Biochemist: The target is catechol O-methyltransferase from leotiomyceta.

Target sequence: MPEFDEKKAYVEQEDVFFDDGREIELLHYIYGRSDIDELRGSPEGILGAIDDFGRTKKYLMNVGEDKGRIVTDLIAEVKPKVMVELGGYVGYSTLLFANAVRKAGGTRYYSLERNPEFAAVITSLLDLSGLRDIARVIVGPSDAGLARLHSSGTISKIDLMFLDHYKPAYVSDLKLCERLGLVGVGSVLAADNVIKPGNPPYLAYVRSSVADKKAAKGGKVDGFEERTAKQYEKREGEEKLDGGEGDPSLVYESKLVHSFEPTGVPDAVEITRCTGREG

Starting minibinder: MEEEEDEEEEEEEAERHYKRFMAILEYQLKFSPRAEVYEEVFEIFLYYAKGFNGELRQPLEEIVEEQRKKRKK

Structure prediction before any mutation:
């Protein structure tokens, strides 16, 4: 088990949802730093500045350095040509993972971000970091963005997908990718937040055998802990998830990798490899 | 009644996001050295603004044009 460095902890997460403009404050903070000229062209420098803000100013819901290392190690192993992230927030994972993809010889990184103000923050940080040549933000709902990337011919296969968005959408978006052929044999998935707050439907799906997936009676937003489930039920009334089938013939091999939130709260990343097809 | 509460909540959320679009655009003009990045951020806001009626486009255009004039000076 890894250990969490309490000296690097972000400030306490004071709420499940906050809407105080802290993402805009982050931009002001970064651009107002006396070392801004050293940050230009430096993804590592900018990531350090984002961490500094989270440690000393206000909590940010970033993947963080600990879970980020799990994914950058995976990127170095898989060497994805095309990587897609679902949910970019302020671009911490976007910068960290796009830089890793470039180092591994990849060609494209797409961040699908529903919130346009967050998408704008990511765009600004991609420019500052020098990563715009490999990474782009697709603003809007993730299912629409995935469908558009496919139908336009922009991508034909996702080599590595990082899931870090609306937790009930993990399964539906994965099934959409399977239906479109974006995820298939050779694809790798990394899913954040599978312990905190948890994602039992997603874990059940990627850990199921082909036979069990073919026998399943459809996906539901059940199995989330009670408080989280109530929040998702309210949000689900605002945005309806696609109930379409995936490709249950795909063989997945999954592994849980324990880690920590930036605050030190235990969490994990579920890593899944599509190793074949049955039937 | 429930329908009216949903509409008021949507308008409040839209107004909050609109104000944040304006703030982000002003930050980009002030702190970003590259016009193509500003235009990309602006296109993201136009994407969101298409979910409002056409009235939002004029306030955005006026503010953007004022900021462009300030940057040229």
């Amino acid at each position: 088990m890894p250990e969490f460095d309490e000296k690097k902890a972000y400030v306490e997460q004071e709420d499940v949802f906050f809407d105080d403009g802290r993402e805009i404050e982050l931009l002001h903070y970064i651009y107002g730093r006396s070392d801004i000229d050293e940050l230009r062209g430096s993804p590592e420098g900018i990531l350090g500045a984002i961490d500094d803000f989270g440690r000393t100013k206000k909590y940010l819901m970033n993947v963080g350095e600990d879970k980020g290392r799990i994914v950058t190690d995976l990127i170095a192993e898989v060497k994805p040509k095309v990587m897609v992230e679902l949910g970019g927030y302020v671009g911490y994972s976007t910068l960290l993972f796009a830089n890793a993809v470039r180092k591994a010889g990849g060609t494209r990184y797409y961040s699908l971000e529903r919130n346009p103000e967050f998408a704008a923050v990511i765009t600004s940080l991609l420019d500052l970091s020098g990563l715009r040549d490999i990474a782009r933000v697709i603003v809007g709902p993730s299912d629409a963005g995935l469908a558009r990337l496919h139908s336009s011919g922009t991508i034909s296969k996702i080599d590595l997908m990082f899931l870090d968005h609306y937790k009930p959408a993990y399964v539906s978006d994965l099934k959409l990718c399977e239906r479109l052929g974006l995820v298939g044999v050779g694809s790798v998935l990394a899913a954040d937040n599978v312990i905190k707050p948890g994602n039992p439907p997603y874990l059940a799906y990627v850990r199921s055998s082909v036979a069990d997936k073919k026998a399943a009676k459809g996906g539901k937003v059940d199995g989330f802990e009670e408080r989280t489930a109530k929040q998702y039920e309210k949000r689900e009334g605002e945005e309806k998830l696609d109930g379409g089938e995936g490709d249950p013939s795909l063989v997945y091999e999954s592994k849980l990798v324990h880690s920590f939130e930036p605050t030190g709260v235990p969490d994990a990343v579920e890593i899944t490899r599509c190793t074949g097809r049955e039937g | 009644m429930e329908e009216e509460e949903d509409e008021e909540e949507e308008e409040e959320e839209a107004e909050r996001h609109y104000k944040r679009f304006m703030a982000i655009l002003e930050y980009q003009l002030k702190f970003s050295p590259r016009a193509e990045v500003y235009e990309e951020v602006f296109e993201i806001f136009l994407y969101y603004a298409k979910g409002f009626n056409g009235e939002l486009r004029q306030p955005l255009e006026e503010i953007v044009e004022e900021q462009r004039k300030k940057r040229k000076k």

Structural biologist: Every structure and binding outcome here is computed rather than measured.

Biochemist: How does the binder fare with R20->A, I24->F and F31->V?

Structural biologist: This mutant comes out behind the starting design, our template, in the prediction. Alanine cannot make R20's salt bridges to target D19 and E117, and the other changes reshape side chains resting on target I24, A120 and Y31. The mutant has no reliable placement, so its new contacts are unknown.

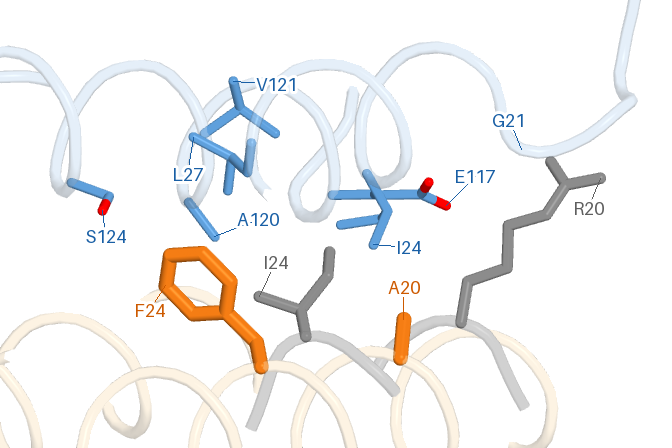
Binder I24->F and R20->A near target I24, E117 and A120, with old side chains gray, new ones orange and target residues blue. Dashes in these pictures mark polar contacts in a single prediction; only those that persist from model to model count as bonds in the text.

Biochemist: What about R16->Y, F31->S and E40->D?

Structural biologist: The combination is computed to be unfavorable, and the template stays. It removes the charge pairing with target D19 and the ring against target Y31, and shortens the acid facing target R132. Without a dependable model, the effects cannot be separated.

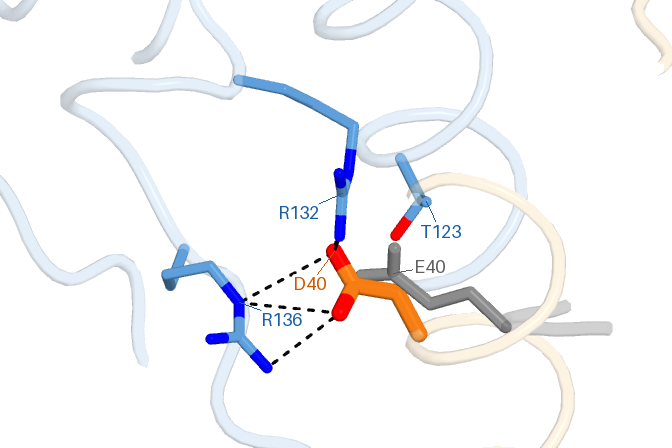
Binder E40->D beside target T123, R132 and R136.

Biochemist: And I24->L, Y27->I and F31->Q?

Structural biologist: That mutant comes out far ahead in the prediction and becomes the template. Binder Y27 has no stable partner, whereas I27 lies against target L27 and Y31. Binder L24 keeps target I24 and A120 and adds E117, while Q31 stays on target Y31 and hydrogen-bonds to target R40. Better nonpolar fit plausibly helps, though no change is isolated.

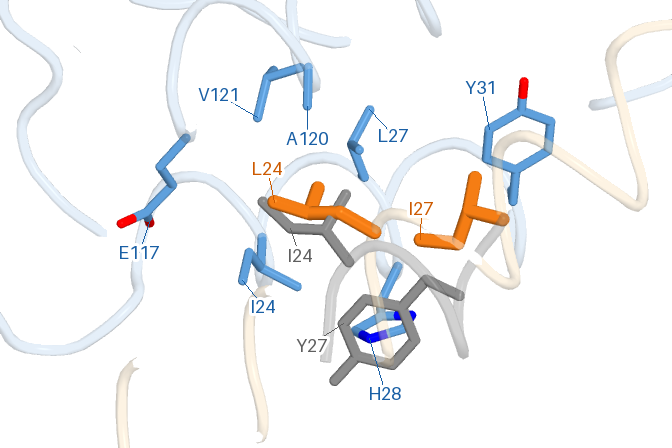
Binder I24->L and Y27->I with target I24, L27, Y31 and A120.

Biochemist: What happens with H17->Q, E40->Y and I44->E?

Structural biologist: They are computed to be strongly unfavorable, leaving no trustworthy complex. Tyrosine cannot replace E40's salt bridges to target R132 and R136. Binder I44 nestles among target A119, A120, T123, V137 and V139, a largely nonpolar patch where burying a charge is probably costly. Binder H17 only grazes the target.

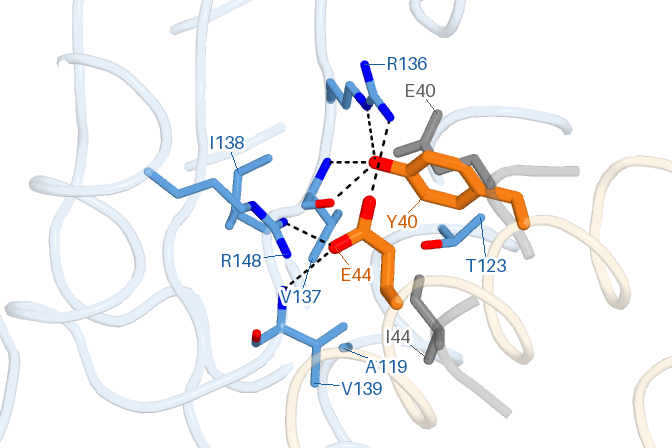
Binder I44->E and E40->Y near target A119, R136 and V139.

Biochemist: How about Q28->R, V37->F and I44->L?

Structural biologist: The mutant comes out far behind in the prediction. Binder Q28 hydrogen-bonds to target S124 and D127, V37 touches target R132, and I44 covers the nonpolar patch. Larger or differently branched side chains may fit poorly, but the placement is too uncertain to tell.

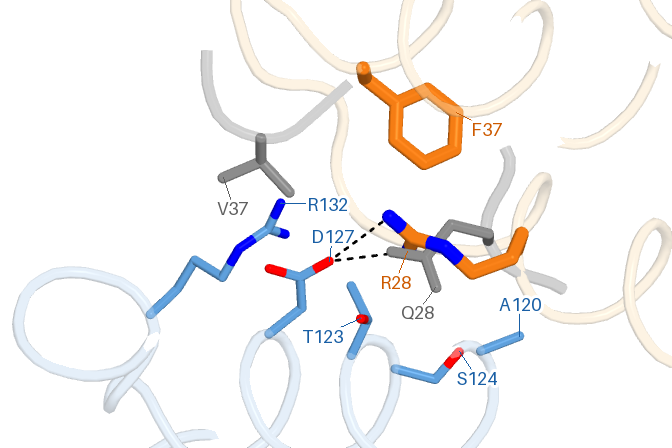
Binder Q28->R and V37->F with target S124, D127 and R132.

Biochemist: What do R20->A, L24->N and E40->S do?

Structural biologist: Together they are computed to be highly unfavorable, with no settled binding mode. They remove the charges pairing with target D19, E117, R132 and R136, and put a polar amide where leucine meets target I24 and A120. Any of these could matter.

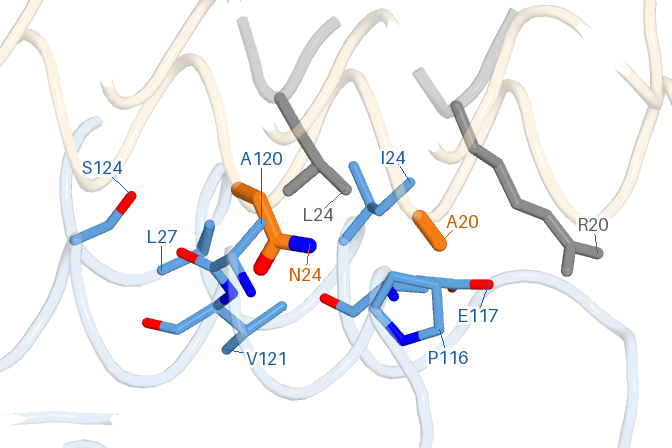
Binder L24->N and R20->A, overlaid on the template's pose, near target I24, E117 and A120.

Biochemist: And I27->M, E40->R and F45->V?

Structural biologist: In the prediction, this comes out far behind. No convincing complex emerges, but reversing the charge at binder position 40 probably repels target R132 and R136. The other changes could disturb I27's fit against target L27 and Y31, and F45's against target A120.

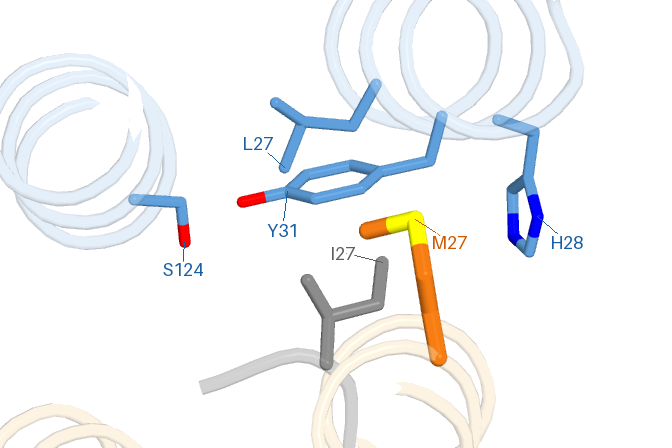
Binder I27->M beside target L27, H28 and Y31.

Biochemist: What of R20->Q, Q28->E and E40->G?

Structural biologist: That set is computed to be very unfavorable, and its position on the target is unresolved. Both contacting helices lose a salt-bridging side chain, and glycine tends to loosen a helix. The amide that hydrogen-bonds to target S124 and D127 also becomes an acid, with unknown effect.

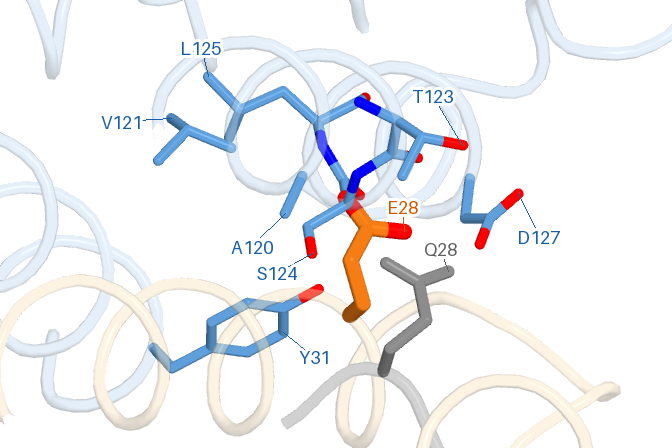
Binder Q28->E, overlaid on the template's pose, near target T123, S124 and D127.

Biochemist: How do A23->D, V37->Y and E61->L fare?

Structural biologist: They come out ahead in the prediction, giving a new template. Where A23 only brushes target I24, D23 hydrogen-bonds to target H28. Binder Y37 trades valine's contact with target R132 for T123 and D127, plus a hydrogen bond to S124. These polar contacts may explain the gain, since position 61 has no lasting contact before or after.

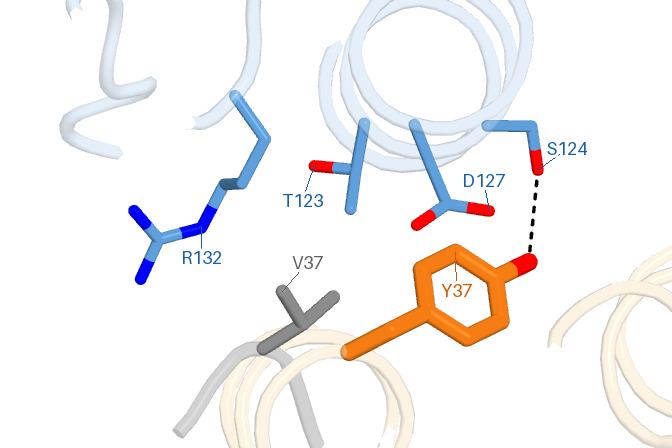
Binder V37->Y with target T123, S124, D127 and R132.

Biochemist: What about S32->N, Y47->M and Y48->D?

Structural biologist: This mutant is computed to be strongly unfavorable and cannot be placed reliably. The binder's tyrosines cover target P116, with Y47 also on target V139 and G140, and Y48 on target E117. Aromatic rings suit proline, so losing them may hurt, as may altering S32's hydrogen bond to target D127.

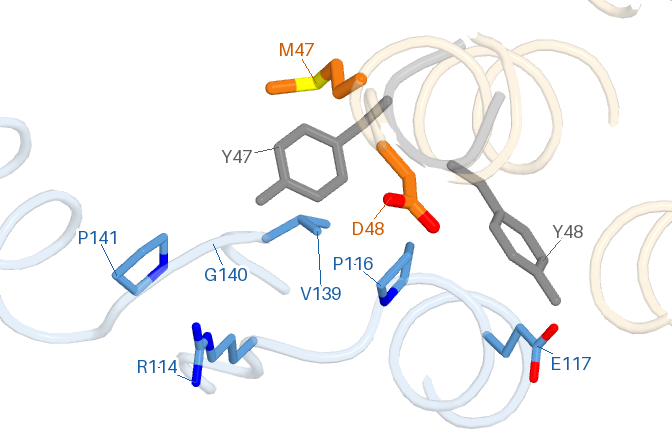
Binder Y47->M and Y48->D near target P116, E117, V139 and G140.

Biochemist: And E5->F, Q28->L and E40->D?

Structural biologist: These are computed to be favorable and join the template. Binder L28 rests on target A120 and S124 where glutamine makes hydrogen bonds, and the shorter D40 keeps the salt bridge to target R132. Binder Y37 loses its hydrogen bond to target S124, and position 5 has no regular partner either way. The contacts don't clearly explain the gain.

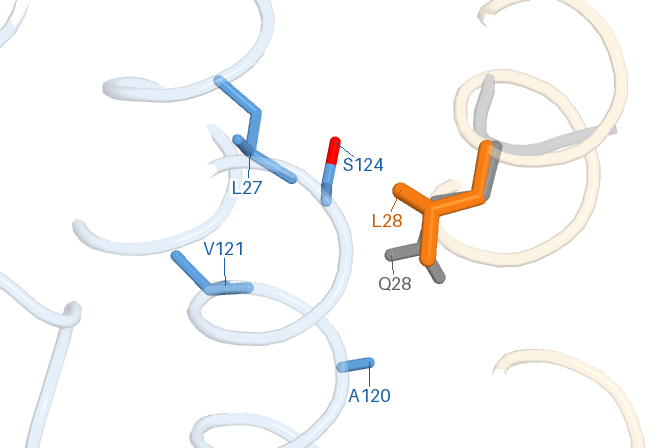
Binder Q28->L among target L27, A120, V121 and S124.

Biochemist: What happens with E10->P, E36->D and G51->S?

Structural biologist: The mutant comes out about level in the prediction, so the template stays. Binder E36 leans on target R132, while D36 forms a salt bridge and a backbone hydrogen bond with it. Meanwhile binder L24 loses target A120, and positions 10 and 51 remain without stable contacts.

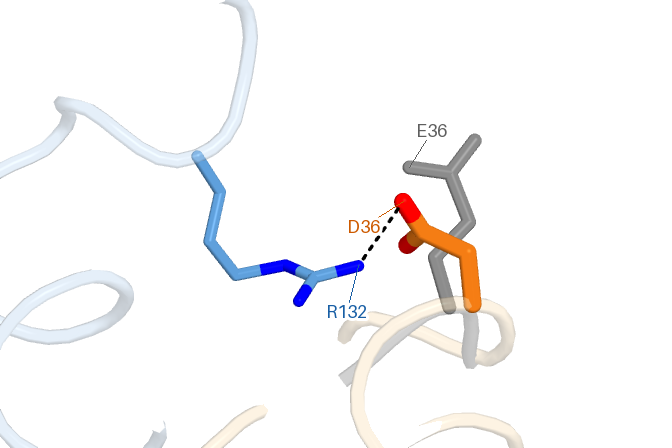
Binder E36->D beside target R132.

Biochemist: How about R16->I, L28->D and E36->F?

Structural biologist: They are computed to be roughly neutral and aren't kept. The binder loses R16's salt bridge to target D19, L28's contact with target A120 and S124, and E36's with target R132. New contacts elsewhere, including binder Y38 on target R132, may compensate, so none of the replaced side chains appears essential.

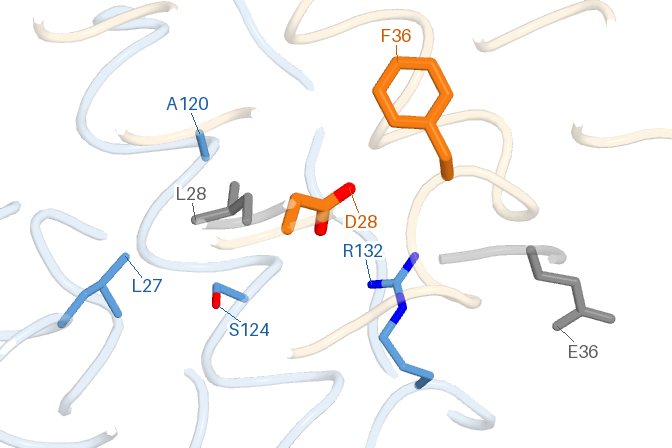
Binder L28->D and E36->F with target A120, S124 and R132.

Biochemist: And R16->E, E36->D and Y48->V?

Structural biologist: That comes out far behind in the prediction, although D36 forms salt bridges with target R132 and R136. Binder E16 swaps a salt bridge for a like charge skimming target D19, and V48 keeps target P116 but loses E117. Repulsion, the missing ring or both could be responsible.

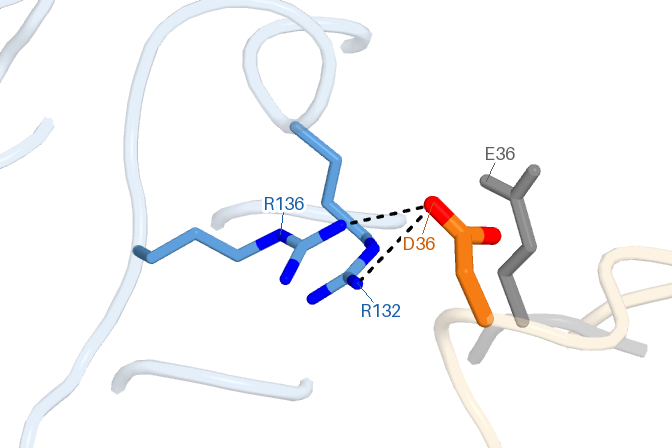
Binder E36->D with target R132 and R136.

Biochemist: Which design is best overall?

Structural biologist: The template carrying E5->F, A23->D, I24->L, Y27->I, Q28->L, F31->Q, V37->Y, E40->D and E61->L. It comes out far ahead of the start in the prediction, with a confidently modelled interface.

Final sequence: MEEEFDEEEEEEEAERHYKRFMDLLEILLKQSPRAEYYEDVFEIFLYYAKGFNGELRQPLLEIVEEQRKKRKK

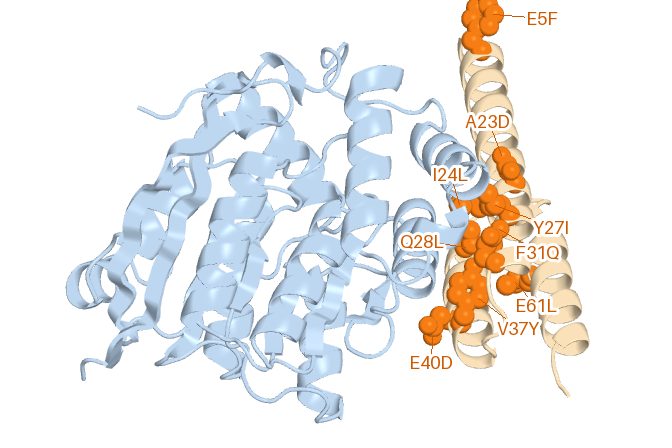
The final complex, with the target pale blue, the binder pale orange and side chains differing from the start as orange spheres.

Biochemist: What does this target want from a binder?

Structural biologist: The changes come in groups, so individual roles are inferences. On the binder's first helix, the predictions favor arginine at 20 for target D19 and E117, a hydrogen-bonding aspartate at 23 for target H28, aliphatic side chains at 24 and 27 for target I24, L27, Y31 and A120, and glutamine at 31 against target Y31.

On the second helix, they favor tyrosine at 37 against target D127, an acid of either length at 40 for target R132, isoleucine at 44 on the nonpolar patch, and aromatic rings at 45, 47 and 48 over target A120 and P116. Binder positions 28 and 36 look more tolerant.

They disfavor combinations that remove the charge at 20 or 40, make 24 or 44 polar, strip those rings, or put an acid at 16 beside target D19.